Researcher: The target is a DUF3224 domain-containing protein from Betaproteobacteria: MNLPKTIQCQFIAKSWAESPFHEMENAGALSRANIINTISGELVAEGILEYLLAYPNTQGTEVPFIGYERIIGSIGSLNGSFIIKHNGIFSPTAGVSGNIEIVSGSGTNDFSSIRGKGKITAQTGEHGGEYFLELEHVA

The starting minibinder is: SLEESYYEQLKKIEEEFIEEKKEIVEKYSDGKEVEKQLKRATRKMKRMQERFKRIFSFFLGEEFFNQ

The predicted pose of the binder on its target:
Amino acid sequence: MNLPKTIQCQFIAKSWAESPFHEMENAGALSRANIINTISGELVAEGILEYLLAYPNTQGTEVPFIGYERIIGSIGSLNGSFIIKHNGIFSPTAGVSGNIEIVSGSGTNDFSSIRGKGKITAQTGEHGGEYFLELEHVA
Amino acid sequence: SLEESYYEQLKKIEEEFIEEKKEIVEKYSDGKEVEKQLKRATRKMKRMQERFKRIFSFFLGEEFFNQ
């Protein structure tokens, strides 16, 4: 089977372990978070994710984040792993939005040549969000 | 579960706060300086709790925290 043109899937954060590594009383914080995702839909997988989060102030405004997630699982009969890079913003009012990108060369097994870009979104009360990926086809 | 992660994170914050208080009492001999440092540690712990509550209230929903 060939890789699909797109992947639409849901992720649910099944654990979130966050530790601040720097904080100033009047300036906010920097944190690392280790997150384990369960992924379902067109991609069925586990995700092991590490974020860096910037809390820019004490007012609870938008929280930028970056990170890498190793995804291990399957698309139909295809199986393997790959890494995605996250770059997004947590907004208390607008939800989560950001870009995700497959790290070229990170794929294993049936995903050995996987490449692509996409979006991460999340809404309140869902315990997670959605990934959408547009895959690049190579002959 | 994410709910379990929330309670584990709160417990971790409290444990780190307890350790920080022990270190403050061991490090400083001046009672006024100890009191100052304990107040700073308490404010730090509260800020950490507020940040975790904000993220988790988004994902878990407000209903989780009203039960």

Modeller: All structures and effects of sequence changes discussed here are computed predictions, not measurements.

Researcher: What does Arg54→Tyr do in the binder's second helix?

Modeller: Arg54 rests against target Gly60 and Pro92. With tyrosine, predicted binding is stronger, and the replacement is kept. Tyr54 lies against target Gly60, Thr61 and Val63 and hydrogen-bonds to the backbone of the first two, probably anchoring the helix to that loop.

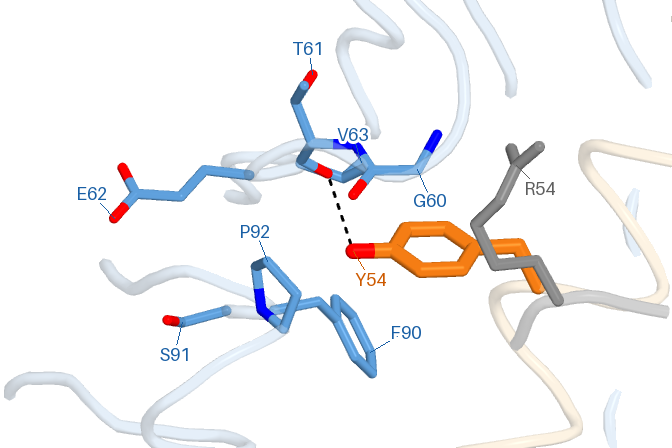
Arg54→Tyr, with the old side chain gray, the new one orange, and target residues including Gly60, Thr61 and Val63 blue. Dashes in these pictures mark polar contacts in a single prediction; some don't hold up in repeat predictions, and the text doesn't count them.

Researcher: And Tyr54→Ser, which keeps a hydroxyl?

Modeller: Tyr54 holds the target's Gly60 loop. Serine is predicted to bind worse, so tyrosine stays. Ser54 only grazes target Phe90 and Pro92, apparently too short to reach tyrosine's partners.

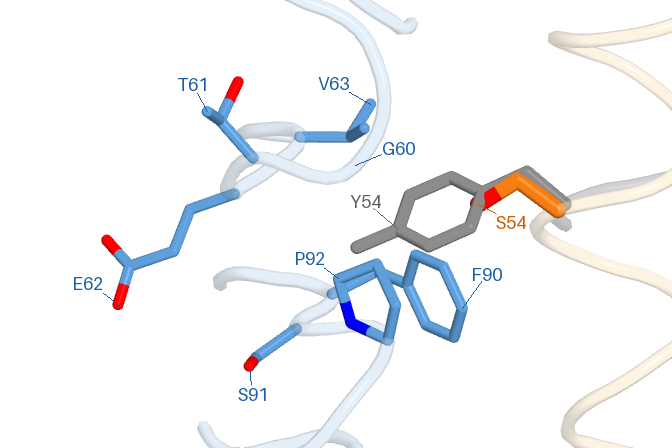
Tyr54→Ser near target Gly60, Thr61, Phe90 and Pro92.

Researcher: What about Arg51→Thr, a turn earlier?

Modeller: Arg51 forms a salt bridge with target Glu23 and touches Gly28, Ala29 and Tyr55. Predicted binding is far weaker. The binder cannot be placed reliably, so new contacts are unknown, though losing arginine's charge and reach is a plausible cause.

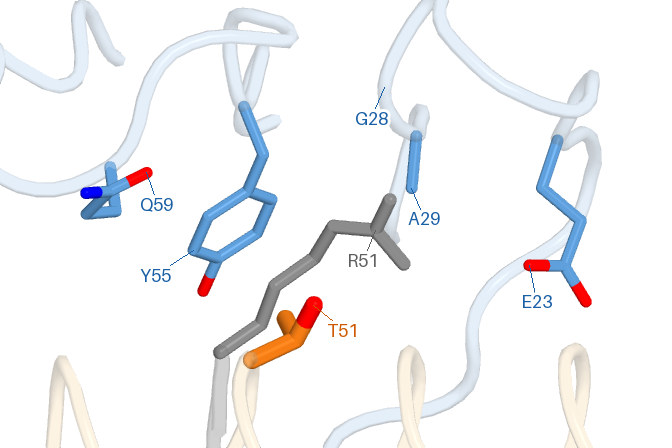
Arg51→Thr near target Glu23, Ala29 and Tyr55.

Researcher: How does Arg51→Tyr fare?

Modeller: Again the arginine paired with target Glu23 goes, and the variant is predicted to bind worse than the best design so far. The ring still meets target Gly28, Ala29 and Tyr55, suggesting that packing cannot substitute for the salt bridge. Arg51 stays.

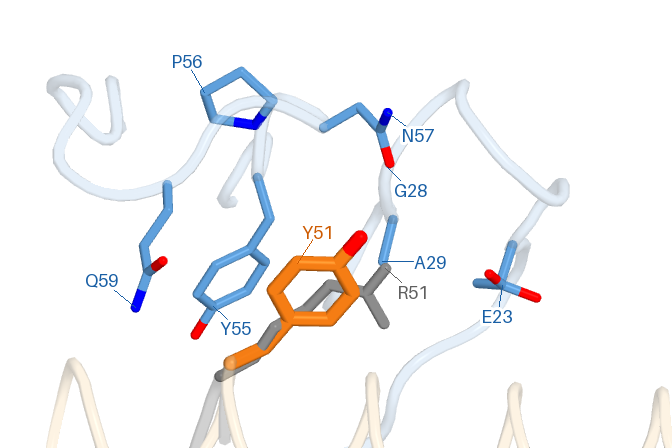
Arg51→Tyr beside target Glu23, Gly28, Ala29 and Tyr55.

Researcher: What happens with Met48→Arg, also in the second helix?

Modeller: Met48 only brushes target Pro20. Arginine strengthens predicted binding and is carried forward. It sits against Pro20 and forms a salt bridge with target Glu23, while binder Arg47 loses its own bridge there. Position 48 may be better placed to meet that charge.

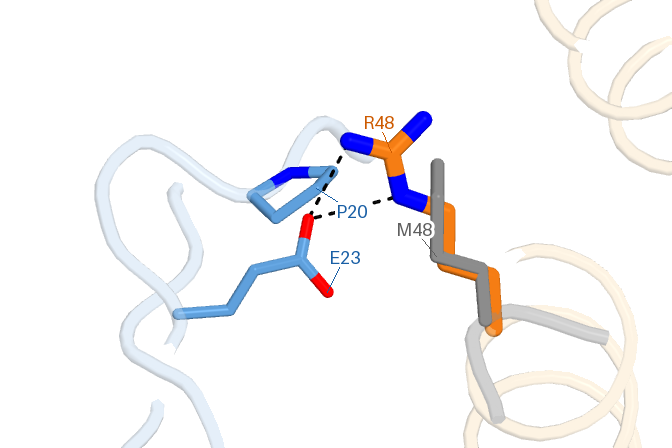
Met48→Arg with target Pro20 and Glu23.

Researcher: And Phe52→Ile, one turn along?

Modeller: Phe52 makes marginal contact with target Trp16 and Glu18. The isoleucine variant is predicted to bind better and becomes the best design so far. Ile52 settles against Glu18, where a compact, branched side chain may fit more easily than a ring.

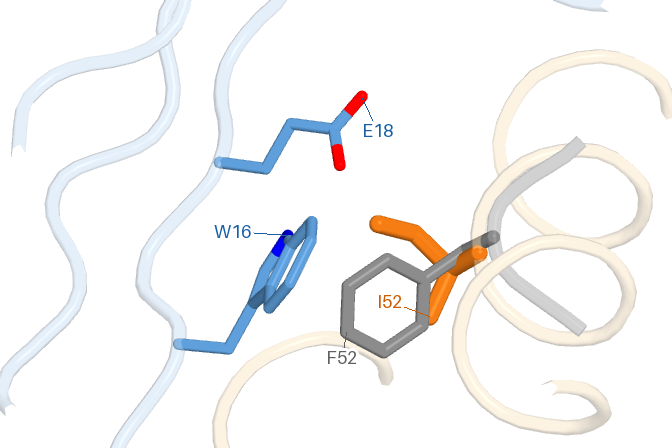
Phe52→Ile with target Trp16 and Glu18.

Researcher: What about its isomer, through Ile52→Leu?

Modeller: Ile52 leans on target Glu18. With leucine, predicted binding is much weaker, so isoleucine remains. Leu52 finds no stable partner. Branching next to the backbone may matter, although one lost contact hardly explains so large an effect.

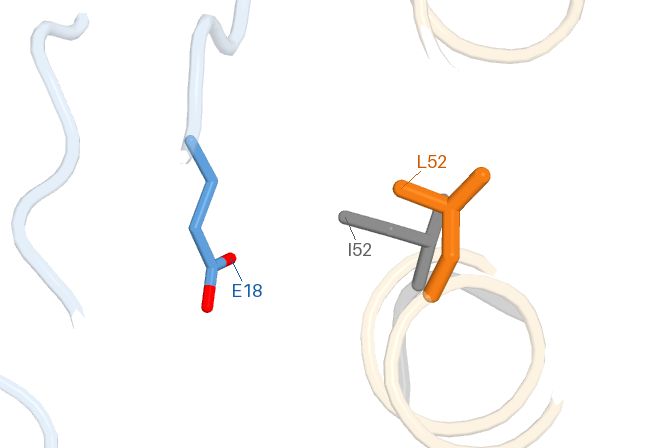
Ile52→Leu beside target Glu18.

Researcher: In the first helix, what does Gln9→Asp do?

Modeller: Gln9 touches target Ala17 and Glu18, hydrogen-bonding to the latter's backbone. Predicted binding is essentially unchanged, and Gln9 is retained. Aspartate preserves the Ala17 contact and a backbone hydrogen bond, which may be all this position needs.

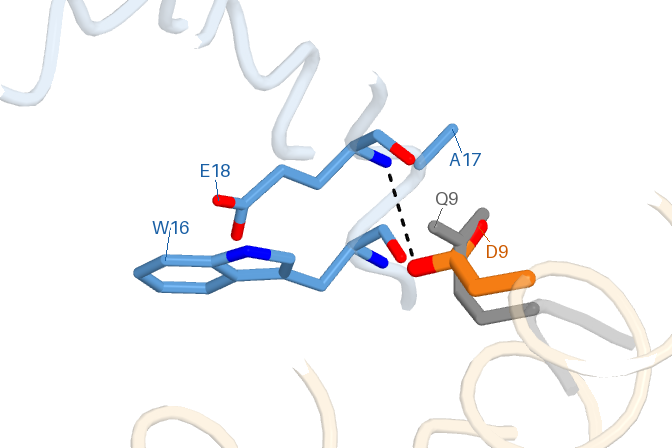
Gln9→Asp along target Trp16, Ala17 and Glu18.

Researcher: And Phe59→Leu, at the end of the second helix?

Modeller: Phe59 nestles among target Trp16, Phe90, Val96, His127 and Gly128, with backbone hydrogen bonds to Gly125, Glu126 and His127. Leucine weakens predicted binding and is dropped. Only the Trp16 contact and the His127 bond survive, so the larger ring probably fills this hydrophobic site and positions the backbone.

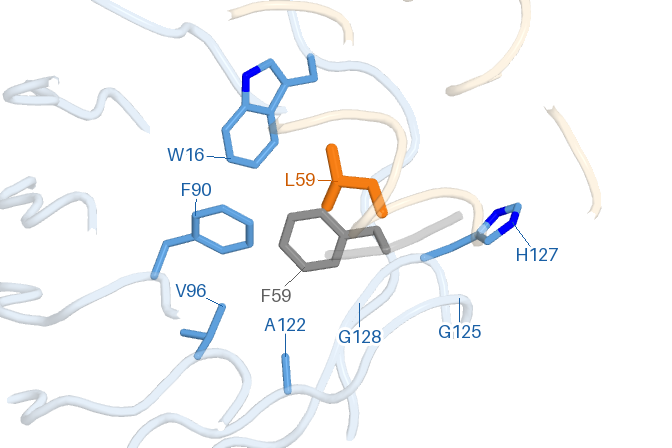
Phe59→Leu among target Trp16, Phe90, Val96 and His127.

Researcher: Back at binder position 51, what of Arg51→Val?

Modeller: Arg51 pairs with target Glu23 and lies against Ala29 and Tyr55. The valine variant is predicted to bind worse. It keeps only Tyr55, again pointing to a need for a long, positive side chain.

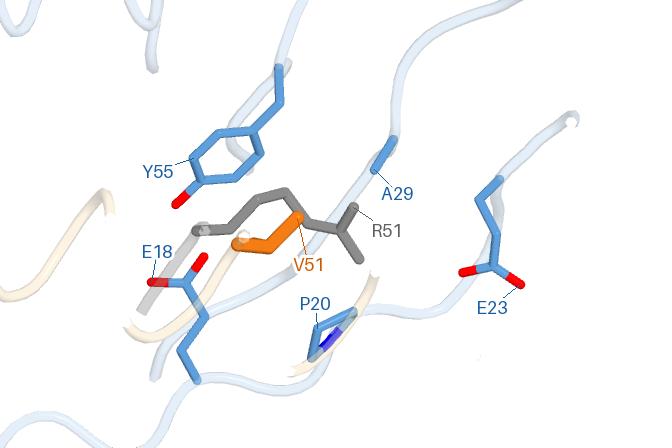
Arg51→Val near target Glu23, Ala29 and Tyr55.

Researcher: How does the reversal Tyr54→Arg fare in this background?

Modeller: Tyr54 contacts target Gly60, Thr61 and Val63. Predicted binding is weaker with arginine, so tyrosine stays. Arg54 reaches target Tyr55, Gly60, Phe90 and Pro92 but makes no hydrogen bonds to the loop backbone, which likely accounts for the difference.

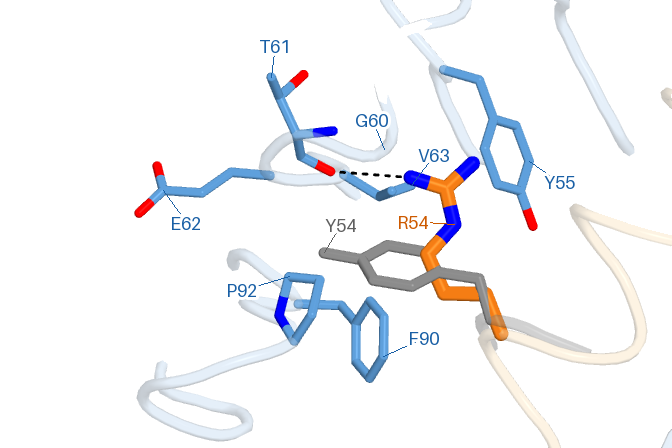
Tyr54→Arg among target Tyr55, Gly60, Thr61, Phe90 and Pro92.

Researcher: What does Ser5→Gln do in the first helix?

Modeller: Ser5 sits against target Ser15 and Trp16, hydrogen-bonding to the Trp16 backbone. This round gives weaker predicted binding, and serine is kept. Glutamine retains the bond but loses the Trp16 packing, and binder Leu2 loses its backbone bond to target Lys14. The extra bulk may nudge the helix off this strand.

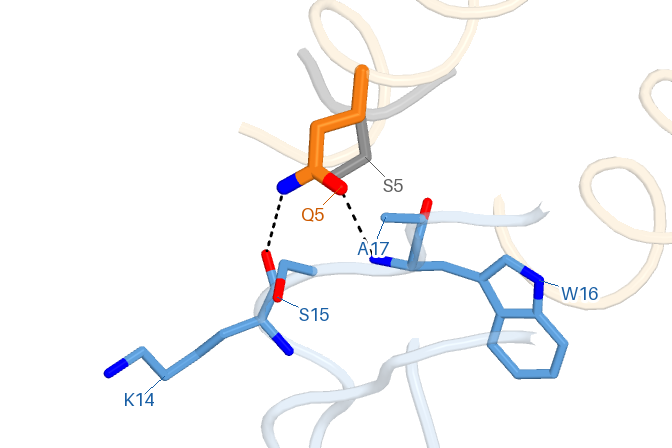
Ser5→Gln along target Lys14, Ser15 and Trp16.

Researcher: And nearby Glu3→Val?

Modeller: Glu3 touches and hydrogen-bonds to target His127. Predicted binding stays about level, and the replacement is not adopted. Valine merely skims His127, so that hydrogen bond seems to contribute little.

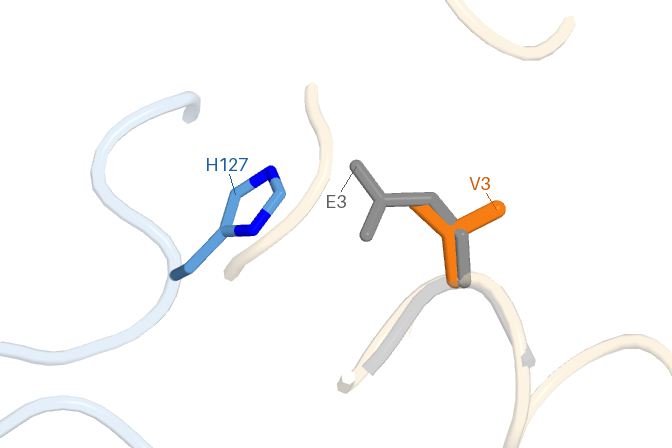
Glu3→Val beside target His127.

Researcher: What about Phe58→Thr, late in the second helix?

Modeller: Phe58 covers target Phe90, Ser91, Pro92, Gly95 and Val96. The variant is predicted to bind far worse, so phenylalanine stays. Threonine keeps only Phe90 and Gly95 from that patch. It gains a backbone bond to target Gly125, which apparently cannot make up for the ring's broad nonpolar contact.

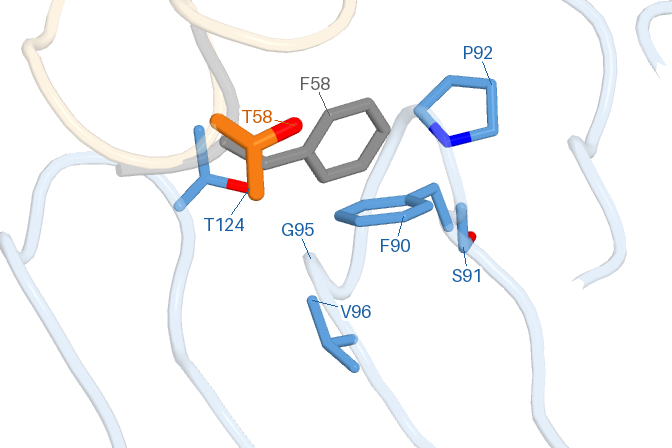
Phe58→Thr against target Phe90, Pro92, Gly95 and Val96.

Researcher: And Arg40→Lys, earlier in that helix?

Modeller: Arg40 scarcely reaches target Glu25. There is no appreciable change in predicted binding, and arginine remains. Lysine has no lasting target contact, consistent with a position at the edge of the interface.

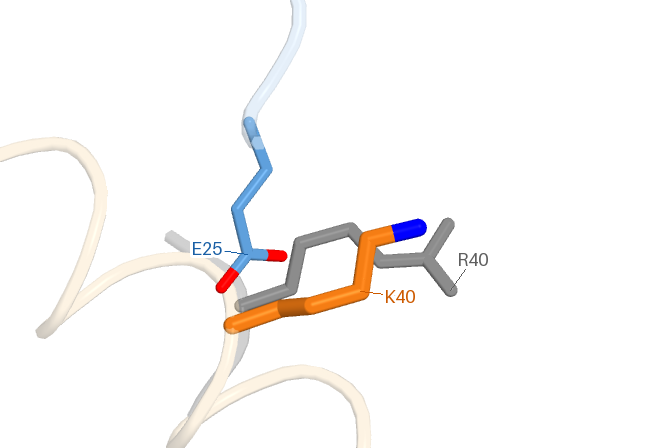
Arg40→Lys near target Glu25.

Researcher: What does Gly61→Pro do in the loop after that helix?

Modeller: Gly61 lightly touches target Thr124 and Gly125. Predicted binding is stronger, and proline joins the best design so far. It rests on target His127, while binder Ser57 gains a backbone bond to target Gly125 and binder Arg47 gains hydrogen bonds to target Asn57. Proline's rigid ring may steady the binder's loop while adding contact.

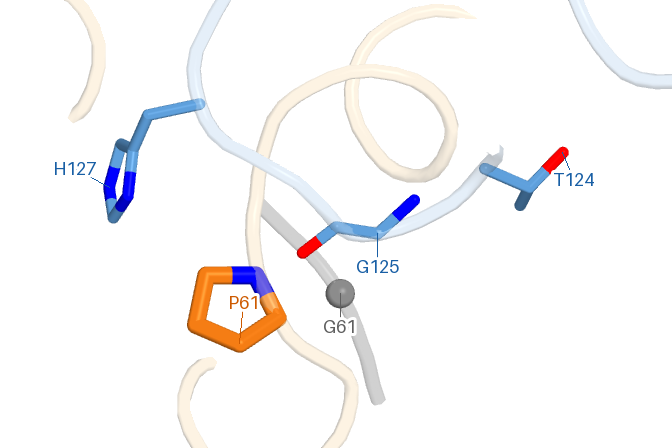
Gly61→Pro with target Thr124, Gly125 and His127.

Researcher: How about Glu50→Gln, in the second helix?

Modeller: Glu50 contacts and hydrogen-bonds to target Gln59. The variant is predicted to bind about equally well, and Glu50 stays. Glutamine makes the same contacts, so the charge seems dispensable with this neutral partner.

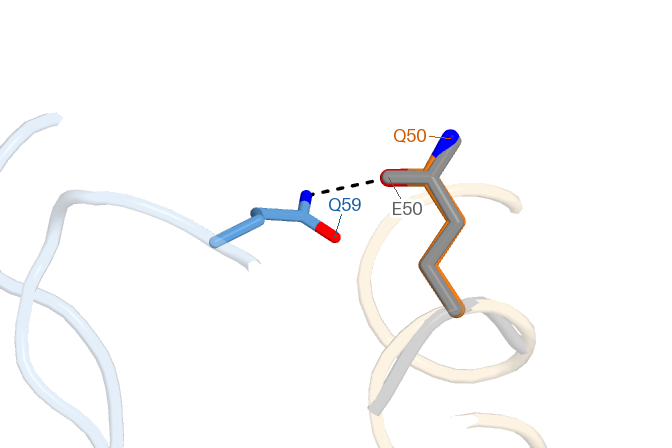
Glu50→Gln beside target Gln59.

Researcher: And Tyr54→Ser, now that binder Pro61 is present?

Modeller: Tyr54 still bonds to the backbone of target Gly60 and Thr61 and touches Val63. Serine again weakens predicted binding and is discarded. It holds no steady contact, supporting the idea that the hydroxyl needs the ring's reach.

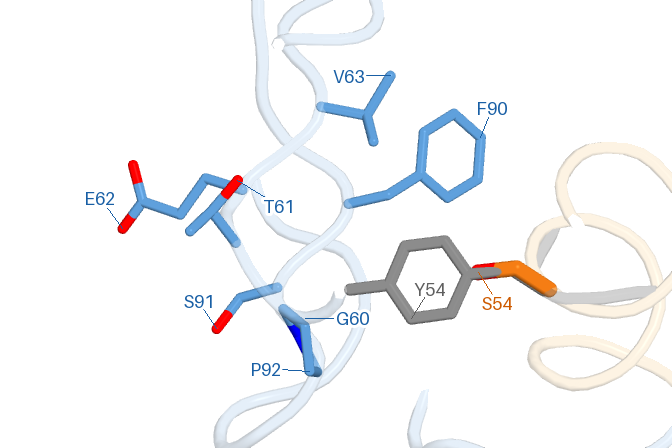
Tyr54→Ser near target Gly60, Thr61 and Val63.

Researcher: Which design ranks highest overall?

Modeller: The one combining Met48→Arg, Phe52→Ile, Arg54→Tyr and Gly61→Pro. It is predicted to bind far better than the start, with a confidently modelled interface. Its sequence is: SLEESYYEQLKKIEEEFIEEKKEIVEKYSDGKEVEKQLKRATRKMKRRQERIKYIFSFFLPEEFFNQ

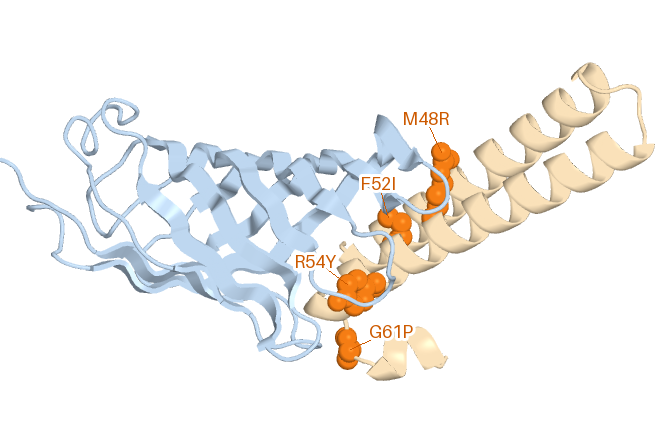
The whole final complex, with the target pale blue, the binder pale orange and side chains that differ from the start as orange spheres.

Researcher: What does this target want from a binder?

Modeller: The predictions favor aromatic rings along the binder's second helix: Phe58 and Phe59 on the hydrophobic surface around target Trp16, Phe90 and Val96, and Tyr54 bonding to the backbone of target Gly60 and Thr61. They also favor arginines at binder positions 48 and 51 facing target Glu23, isoleucine at 52, a small serine at 5, and proline at 61 against target His127.

Binder positions 3, 9, 40 and 50 each tolerate the one replacement tried. For predicted binding, the things to avoid are giving up the rings at 54, 58 or 59, removing the long positive side chain at 51, putting leucine at 52, and crowding position 5 with glutamine.